An arginine, projecting from a helix beside a patch of aromatic side chains, marked the binding site on ribosome maturation factor RimP from Arcobacteraceae. A 76-residue minibinder was varied against this surface. All structures were predictions, and every verdict on binding was computed from them rather than measured.

Target: MVCNFAKFARTNKSLIVFSNSFDHIEVFKKFYKEQVKPNEFGFIKINGDRICLLHEDLKCDLIQGKTTEELREKLLDSFVTESRYIITSSKFIIFPKKFSFRRVANRIFTDYIIQGAGEITLEKRDNEIFVKCFGESKKLKIKSRQIDALIIKDELEAEFNS

Starting binder: GEFSEEFKAKIIEKISPEVDELIELLKEYGQPPMDVVNTKVDGVIVEVIISVSRDKNGDIKIDYDFEELDEDDLNN

Backbone model:
């Protein structure tokens, strides 16, 4: 079965989300310049009013005093309120607000035309997740677009195709 | 350009609490942790990517990646 979901990679301190078309391990290495693997990687999706992390390999963490689920919940809490994004015609990435737009653009989007950038929030409202893209990147001189949230939400809500 | 070794040492000293936390995470969880820290030293804003791991001998290894930022990098 081929998954068309958006992807994630995380460390114990940060969660990074990308469009399905990225190789998430390769993108992660570009963020850090090191031969260091993410602590966990897999797929991310919106299912109703929940954000789910799905992964194919459960062997990455030895957590004393905390479960993997507790760490995921902590990172998701930050992800939904403290994230930035960059989007092109074909790809997007959502990354922690503490990462500069310039570093992400220079490392990930060297050969792309960036069409939107700004802040992103994902808020639980009744039975759904409301995705909001707003603001701008002053450094990149690129503003958020009204369509950005729709594009990102569509990929986060993607279903299996059989 | 690249920061002088003396200036890097000032940055490392200032972010040592964050590095100490990462060392404790490595000891507690076994996987090499990473973080991004923004700090200001002598009026210069710096983004530091920190990686903490163990080398072949089991000794703690800390890798730093420094980049100068300006106010536009910090604010949207």
């Amino acid at each position: 079965m081929v998954c068309n979901f958006a992807k994630f990679a995380r460390t114990n301190k940060s969660l990074i989300v990308f469009s399905n078309s990225f190789d998430h391990i390769e993108v992660f290495k570009k963020f850090y310049k090191e031969q260091v693997k993410p602590n966990e990687f897999g797929f991310i999706k919106i299912n109703g009013d929940r954000i789910c992390l799905l992964h194919e390999d459960l062997k990455c963490d030895l957590i004393q005093g905390k479960t993997t689920e507790e760490l995921r919940e902590k990172l998701l809490d930050s992800f939904v309120t403290e994230s930035r994004y960059i989007i092109t015609s074909s790809k997007f990435i959502i990354f922690p607000k503490k990462f500069s737009f310039r570093r992400v653009a220079n490392r990930i989007f060297t050969d792309y035309i960036i069409q939107g950038a700004g802040e992103i929030t994902l808020e639980k409202r009744d039975n759904e997740i409301f995705v909001k893209c707003f603001g701008e990147s002053k450094k990149l001189k690129i503003k958020s677009r009204q369509i950005d949230a729709l594009i990102i939400k569509d990929e986060l809500e993607a279903e299996f195709n059989s | 350009g690249e920061f002088s070794e003396e200036f890097k040492a000032k940055i490392i000293e200032k972010i040592s609490p964050e590095v100490d936390e990462l060392i404790e995470l490595l000891k507690e969880y076994g996987q090499p942790p990473m973080d991004v820290v923004n700090t200001k030293v002598d009026g210069v804003i710096v983004e530091v990517i920190i990686s903490v791991s163990r080398d072949k001998n089991g000794d703690i290894k800390i890798d730093y990646d420094f980049e100068e930022l300006d106010e536009d990098d910090l604010n949207n």

Each variant was built from the best design so far, called the reference, and compared with it. Swaps were always in the binder, and the residues they touched belong to the target. The starting design laid its strands against the target's Tyr32, Phe99 and Arg103, while its acidic tail reached toward Lys138 and Lys139.

The first variant changed glutamate 21 to aspartate, phenylalanine 66 to lysine and glutamate 67 to asparagine. Helical Glu21 had formed a salt bridge with Lys13. On the third strand, Phe66 had grazed Arg103, and Glu67 had paired with Arg102 and Arg103. With these swaps, predicted affinity fell. No reliable pose emerged, but removing an acid and adding a base beside arginines may have been unfavorable.

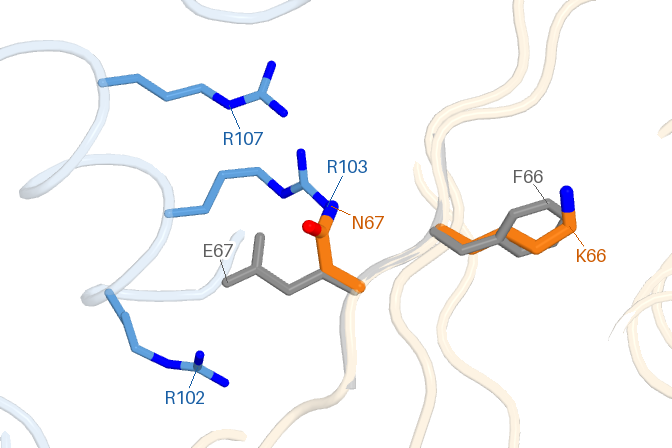
Glutamate 67 to asparagine and phenylalanine 66 to lysine, overlaid on the earlier pose near Arg102, Arg103 and Arg107, with old side chains gray, new ones orange and target residues blue. The close-ups each come from a single predicted structure, whose polar contacts are dashed; the text goes by what most predictions agree on, which may be fewer bonds.

The next variant changed aspartate 63 to valine, glutamate 67 to aspartate and asparagine 76 to arginine. Asp63, on the third strand, had lain near the like-charged Glu34, and terminal Asn76 had hydrogen-bonded to Arg84 and Glu119. The prediction was a large improvement, and this became the reference. Val63 brushed Glu34, Asp67 preserved the arginine salt bridges, and Arg76 retained only a backbone hydrogen bond to Lys138. Relief of charge repulsion plausibly contributed, although no swap was tested alone.

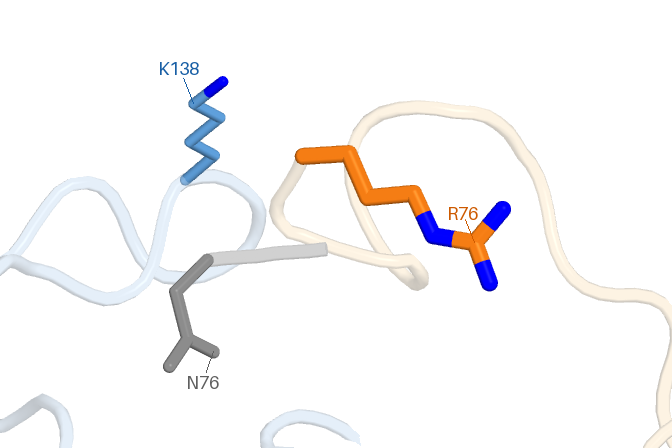
Asparagine 76 to arginine beside Lys138, with the old binder overlaid on the new pose.

Isoleucine 49 to valine was then combined with aspartate 72 to glutamate and aspartate 73 to glutamate. Ile49, on the second strand, had rested against Phe31, Tyr32 and Arg103. In the tail, Asp72 had touched Lys138 and Lys139, and Asp73 had paired with Arg102 and Lys139. Against the reference, these swaps sharply lowered predicted affinity. The complex could not be modelled confidently, leaving the cause open.

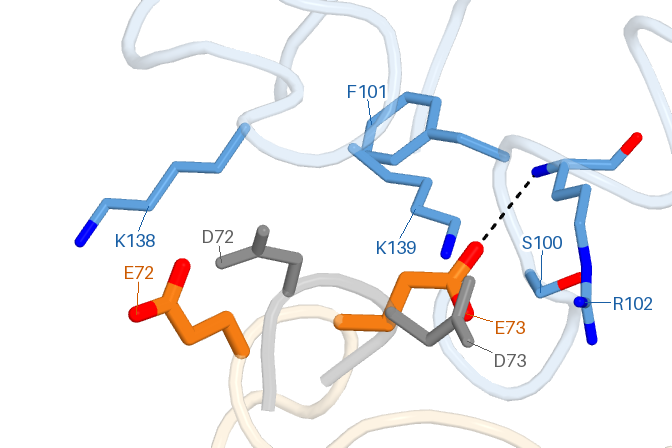
Aspartate 73 to glutamate and aspartate 72 to glutamate near Arg102, Lys138 and Lys139.

Another variant changed methionine 34 to tyrosine, isoleucine 49 to methionine and aspartate 73 to glutamate. Met34, on the first strand, had nestled among Thr11, Phe28, Tyr32 and Val36. Modelled affinity dropped steeply, again without a dependable pose. Glu73 was common to this variant and the previous one, suggesting that side-chain length mattered there, but both had also replaced Ile49.

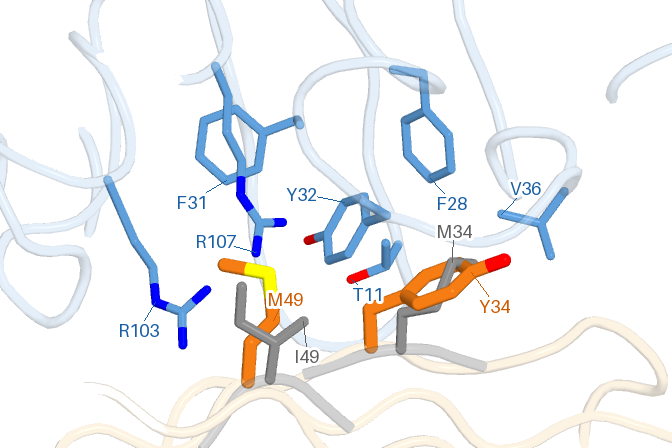
Methionine 34 to tyrosine and isoleucine 49 to methionine near Phe28, Phe31, Tyr32 and Arg103.

Next came proline 33 to serine, isoleucine 49 to tyrosine and aspartate 72 to glutamate. Pro33, on the first strand, had only skimmed Asn39, while Ile49 had lain by the aromatic patch and Asp72 by the lysines. The computed result was a large gain, and this variant became the reference. Ser33 made no lasting contact, Tyr49 packed against Tyr32, Phe99 and Arg103, and Glu72 added a salt bridge to Lys141. Binder Lys61 also paired with Glu34. An aromatic ring suits both aromatic and arginine neighbors, and glutamate reaches farther than aspartate, so either could have helped.

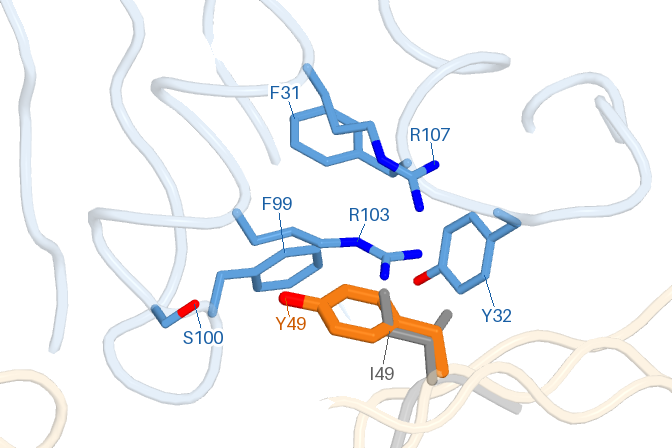
Isoleucine 49 to tyrosine among Phe31, Tyr32, Phe99 and Arg103.

The following variant changed glutamine 31 to leucine, methionine 34 to phenylalanine and tyrosine 49 to isoleucine. Gln31, in a loop, had leaned on Asn39, while Met34 and Tyr49 had shared Tyr32. The swaps greatly reduced expected affinity. Leu31 scarcely reached Asn39, Phe34 kept methionine's partners, and Ile49 exchanged Phe99 for Phe31. Losing the tyrosine ring was one possible cause.

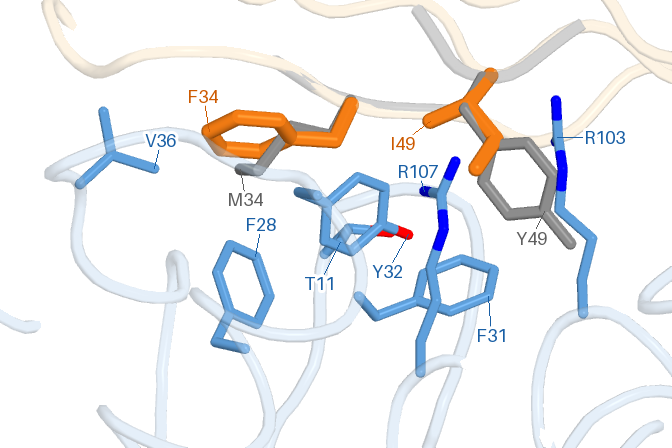
Methionine 34 to phenylalanine and tyrosine 49 to isoleucine near Phe28, Phe31, Tyr32 and Arg103.

Glutamate 21 to aspartate was then joined by valine 63 to glutamate and asparagine 75 to aspartate. Glu21 had paired with Lys13, Val63 had touched Lys33 and Glu34, and Asn75, in the tail, had contacted Phe101 and hydrogen-bonded to the backbone of Glu136 and Lys138. Predicted affinity fell far. The pose shifted: Asp21 kept its salt bridge and Asp75 found Arg84, but Glu63 had no steady partner. Returning an acid near Glu34 may have contributed.

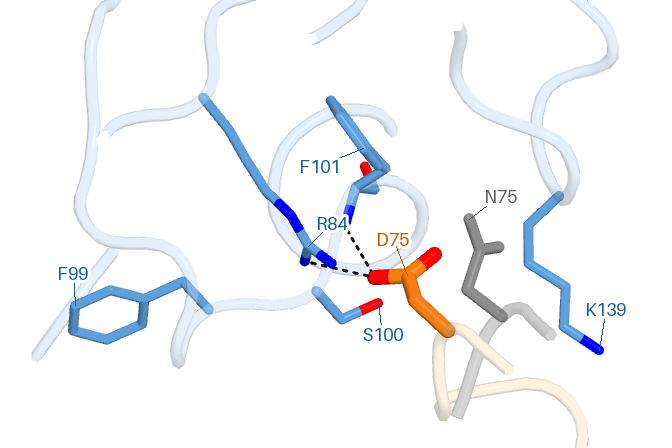
Asparagine 75 to aspartate near Arg84 and Phe101, with the old binder overlaid on the new pose.

A further variant changed leucine 25 to isoleucine, glutamine 31 to arginine and tyrosine 49 to isoleucine. Helical Leu25 had packed against Asn12, Gln31 against Asn39, and Tyr49 against the aromatic patch. The prediction showed a decline from the reference. Ile25 and Arg31 made only glancing contacts, and Ile49 again missed Phe99, so looser packing was a plausible explanation.

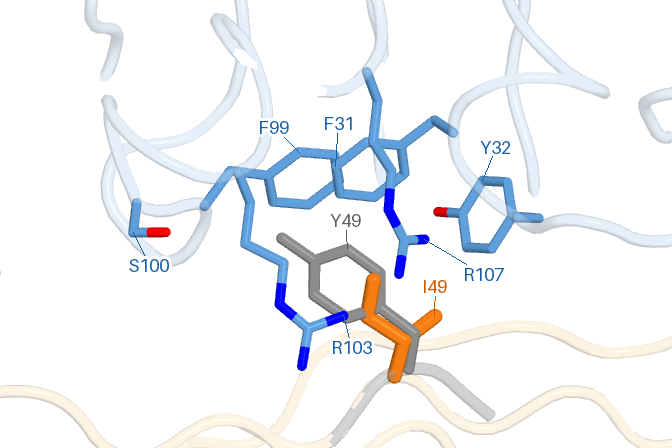
Tyrosine 49 to isoleucine near Phe31, Tyr32, Phe99 and Arg103.

Glutamine 31 to lysine and glutamate 47 to aspartate were next combined with tyrosine 49 to isoleucine. Glu47, beside Tyr49 on the second strand, had hydrogen-bonded to the side chain and backbone of Ser100. Relative to the reference, these swaps greatly lowered computed affinity. Lys31 still touched Asn39, but Asp47 paired with Arg103 instead of Ser100, and binder Asn38 lost its hydrogen bond to the Lys98 backbone. The shorter acid probably could not maintain this network.

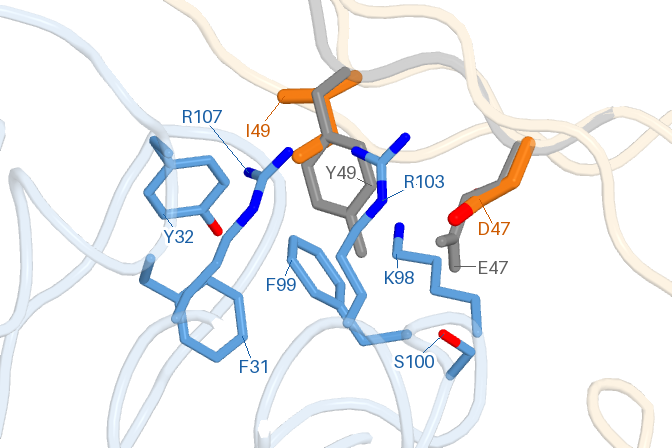
Tyrosine 49 to isoleucine and glutamate 47 to aspartate near Tyr32, Phe99, Ser100 and Arg103.

The next swaps were tyrosine 29 to tryptophan, aspartate 65 to tyrosine and asparagine 75 to threonine. Helical Tyr29 had grazed Asn12, Asp65 on the third strand had paired with Arg103 and Arg107, and Asn75 had bonded to the target's backbone. Modelled affinity fell sharply. In a shifted pose, Trp29 met Thr67, Glu70 and Leu71, Tyr65 touched Lys33 and Gln35, and Thr75 touched Lys139. This packing apparently did not repay the lost salt bridges and hydrogen bonds.

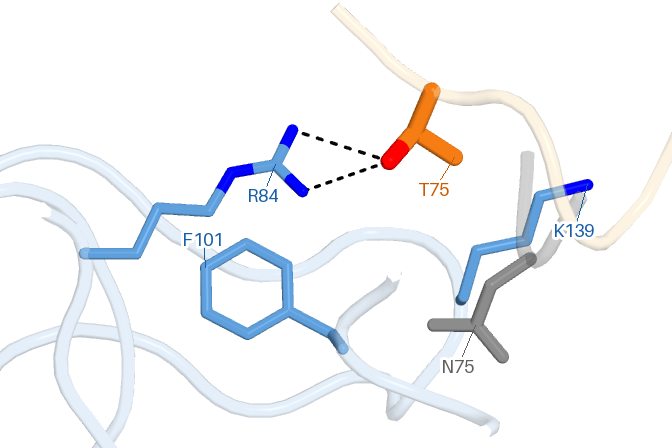
Asparagine 75 to threonine near Arg84, Phe101 and Lys139, with the old binder overlaid on the new pose.

Another variant changed glutamate 21 to glutamine, tyrosine 49 to histidine and leucine 74 to serine. Glu21 had paired with Lys13, Tyr49 had covered Tyr32, Phe99 and Arg103, and Leu74 in the tail had brushed Arg84. The predicted result was a steep decline. Gln21 offered Lys13 only a hydrogen bond, Ser74 made no steady contact, and His49 bonded to the Phe31 backbone. The smaller, more polar ring seemed a poor substitute for tyrosine's packing.

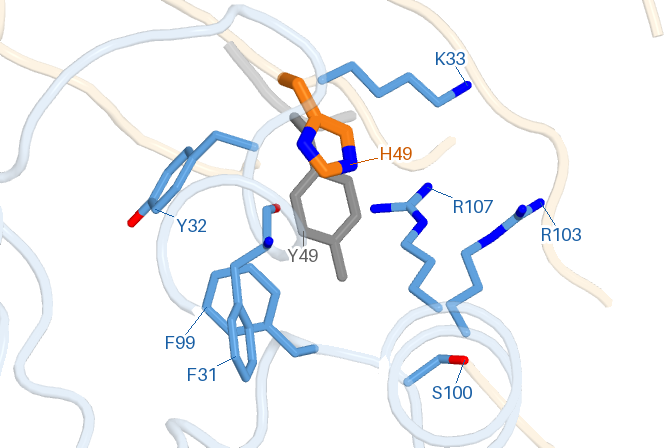
Tyrosine 49 to histidine near Phe31, Tyr32, Phe99 and Arg103.

Glutamine 31 to arginine then accompanied lysine 61 to valine and valine 63 to aspartate. Gln31 had touched Asn39, while Lys61 and Val63, on the third strand, had both engaged Glu34. These swaps left expected affinity far below the reference. Arg31 gained a hydrogen bond to the Asn39 backbone, but Val61 and Asp63 made no lasting contacts. Glu34 had lost a complementary charge and regained an acidic neighbor, a likely penalty.

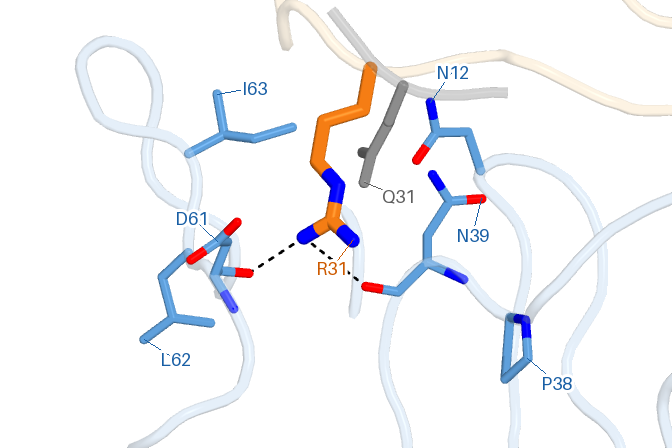
Glutamine 31 to arginine near Asn12, Pro38 and Asn39.

The following variant restored starting residues through tyrosine 49 to isoleucine, valine 63 to aspartate and glutamate 72 to aspartate. The outgoing side chains had contacted the aromatic patch, Lys33 and Glu34, and the lysines around Lys141, respectively. Predicted affinity dropped greatly. Ile49 lacked the Phe99 contact, Asp63 had no steady partner, and Asp72 merely skimmed Lys139. Together, these positions appeared to account for much of the earlier progress.

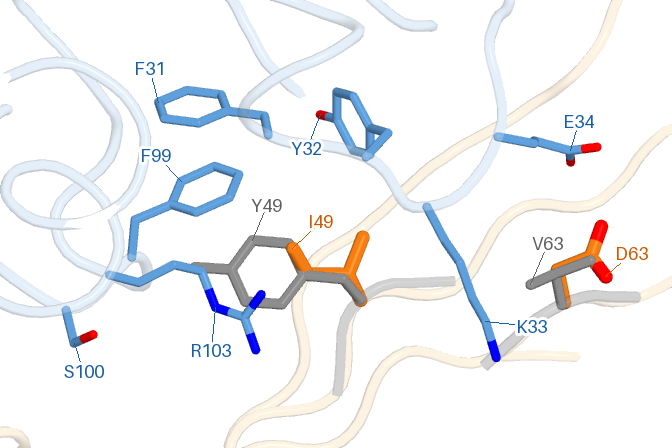
Tyrosine 49 to isoleucine and valine 63 to aspartate near Tyr32, Lys33, Glu34 and Phe99.

Next were aspartate 35 to glutamine, glutamate 47 to arginine and glutamate 72 to aspartate. Asp35, on the first strand, had paired with Lys98, Glu47 had bonded to Ser100, and Glu72 had paired with Lys141. The computed outcome was a large decline. The binder adopted a different pose, with Gln35 barely reaching Val36, Asp72 disengaged and Arg47 near the like-charged Arg107. Making the binder less acidic probably suited this basic surface poorly.

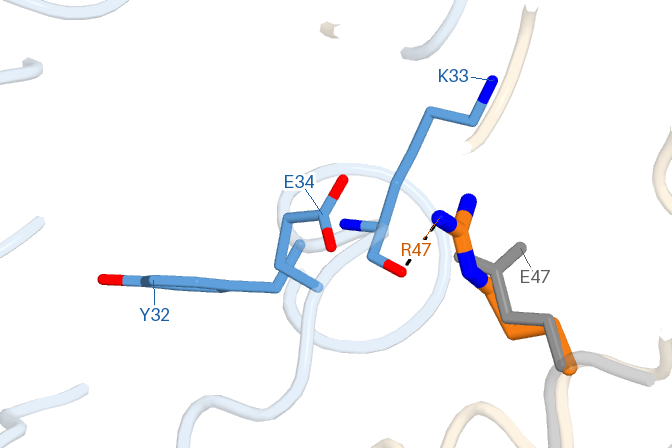
Glutamate 47 to arginine near Tyr32, Lys33 and Glu34, with the old binder overlaid on the new pose.

Tyrosine 29 to glutamine was then combined with tyrosine 49 to valine and glutamate 72 to aspartate. Tyr29 had brushed Asn12, Tyr49 had reached Phe99, and Glu72 had reached Lys141. Compared with the reference, the swaps strongly lowered modelled affinity. Gln29 hydrogen-bonded to Asn12, but Val49 missed Phe99 and Asp72 missed Lys141, suggesting that both were too short.

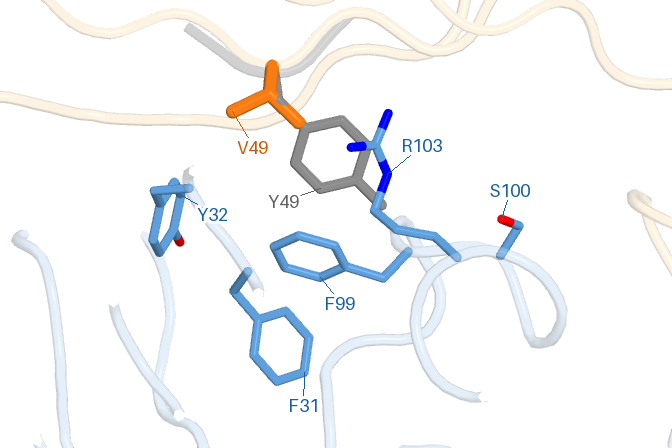
Tyrosine 49 to valine near Tyr32, Phe99 and Arg103.

Another variant changed leucine 22 to valine, leucine 25 to glutamate and glutamine 31 to arginine. The helical leucines had packed against Lys13 and Asn12, and Gln31 against Asn39. Predicted affinity fell steeply. Without a trustworthy pose, there were no contacts to explain the loss, although replacing the leucines may have disturbed helix packing.

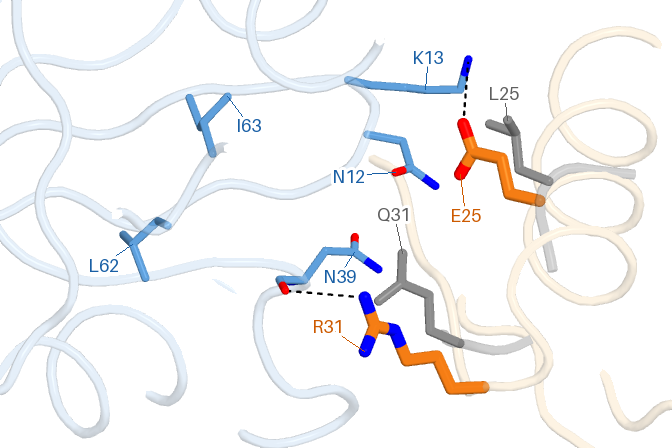
Leucine 25 to glutamate and glutamine 31 to arginine near Asn12, Lys13 and Asn39.

The best design overall was the fifth variant, which carried Ser33, Tyr49, Val63, Asp67, Glu72 and Arg76. Its interface was modelled confidently, and its predicted binding far exceeded that of the start.

Final binder: GEFSEEFKAKIIEKISPEVDELIELLKEYGQPSMDVVNTKVDGVIVEVYISVSRDKNGDIKIVYDFDELDEEDLNR

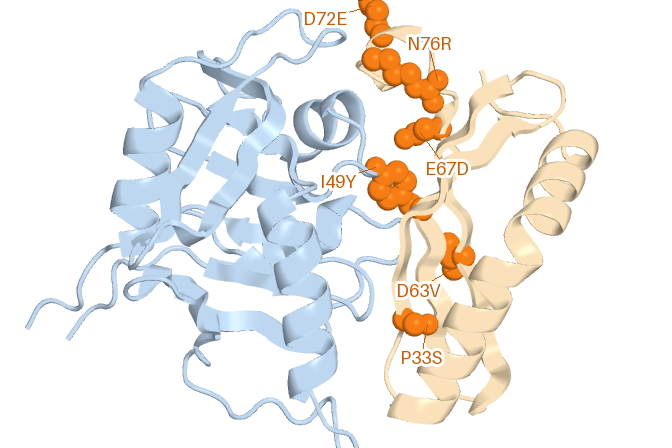
The final complex, with the target pale blue, the binder pale orange and side chains that differ from the start as orange spheres.

Because swaps always came in groups, individual preferences remained inferences. The predictions favored a hydrophobic center on the binder, with Met34 against the target's Phe28 and Tyr32, and Tyr49 against Tyr32, Phe99 and Arg103. Around it they favored acids facing the target's bases: Glu21 for Lys13, Asp35 for Lys98, Asp65 and Asp67 for Arg103, Asp73 for Arg102, and the longer Glu72 for Lys141. Binder Glu47 and Asn75 supplied hydrogen bonds to the target's backbone. The target's Glu34 called for different chemistry, with lysine at binder position 61 and an uncharged valine at 63. The predictions argued against an acid at 63, smaller side chains at 49, shorter ones at 47 or 72, and removing negative charge opposite the arginines.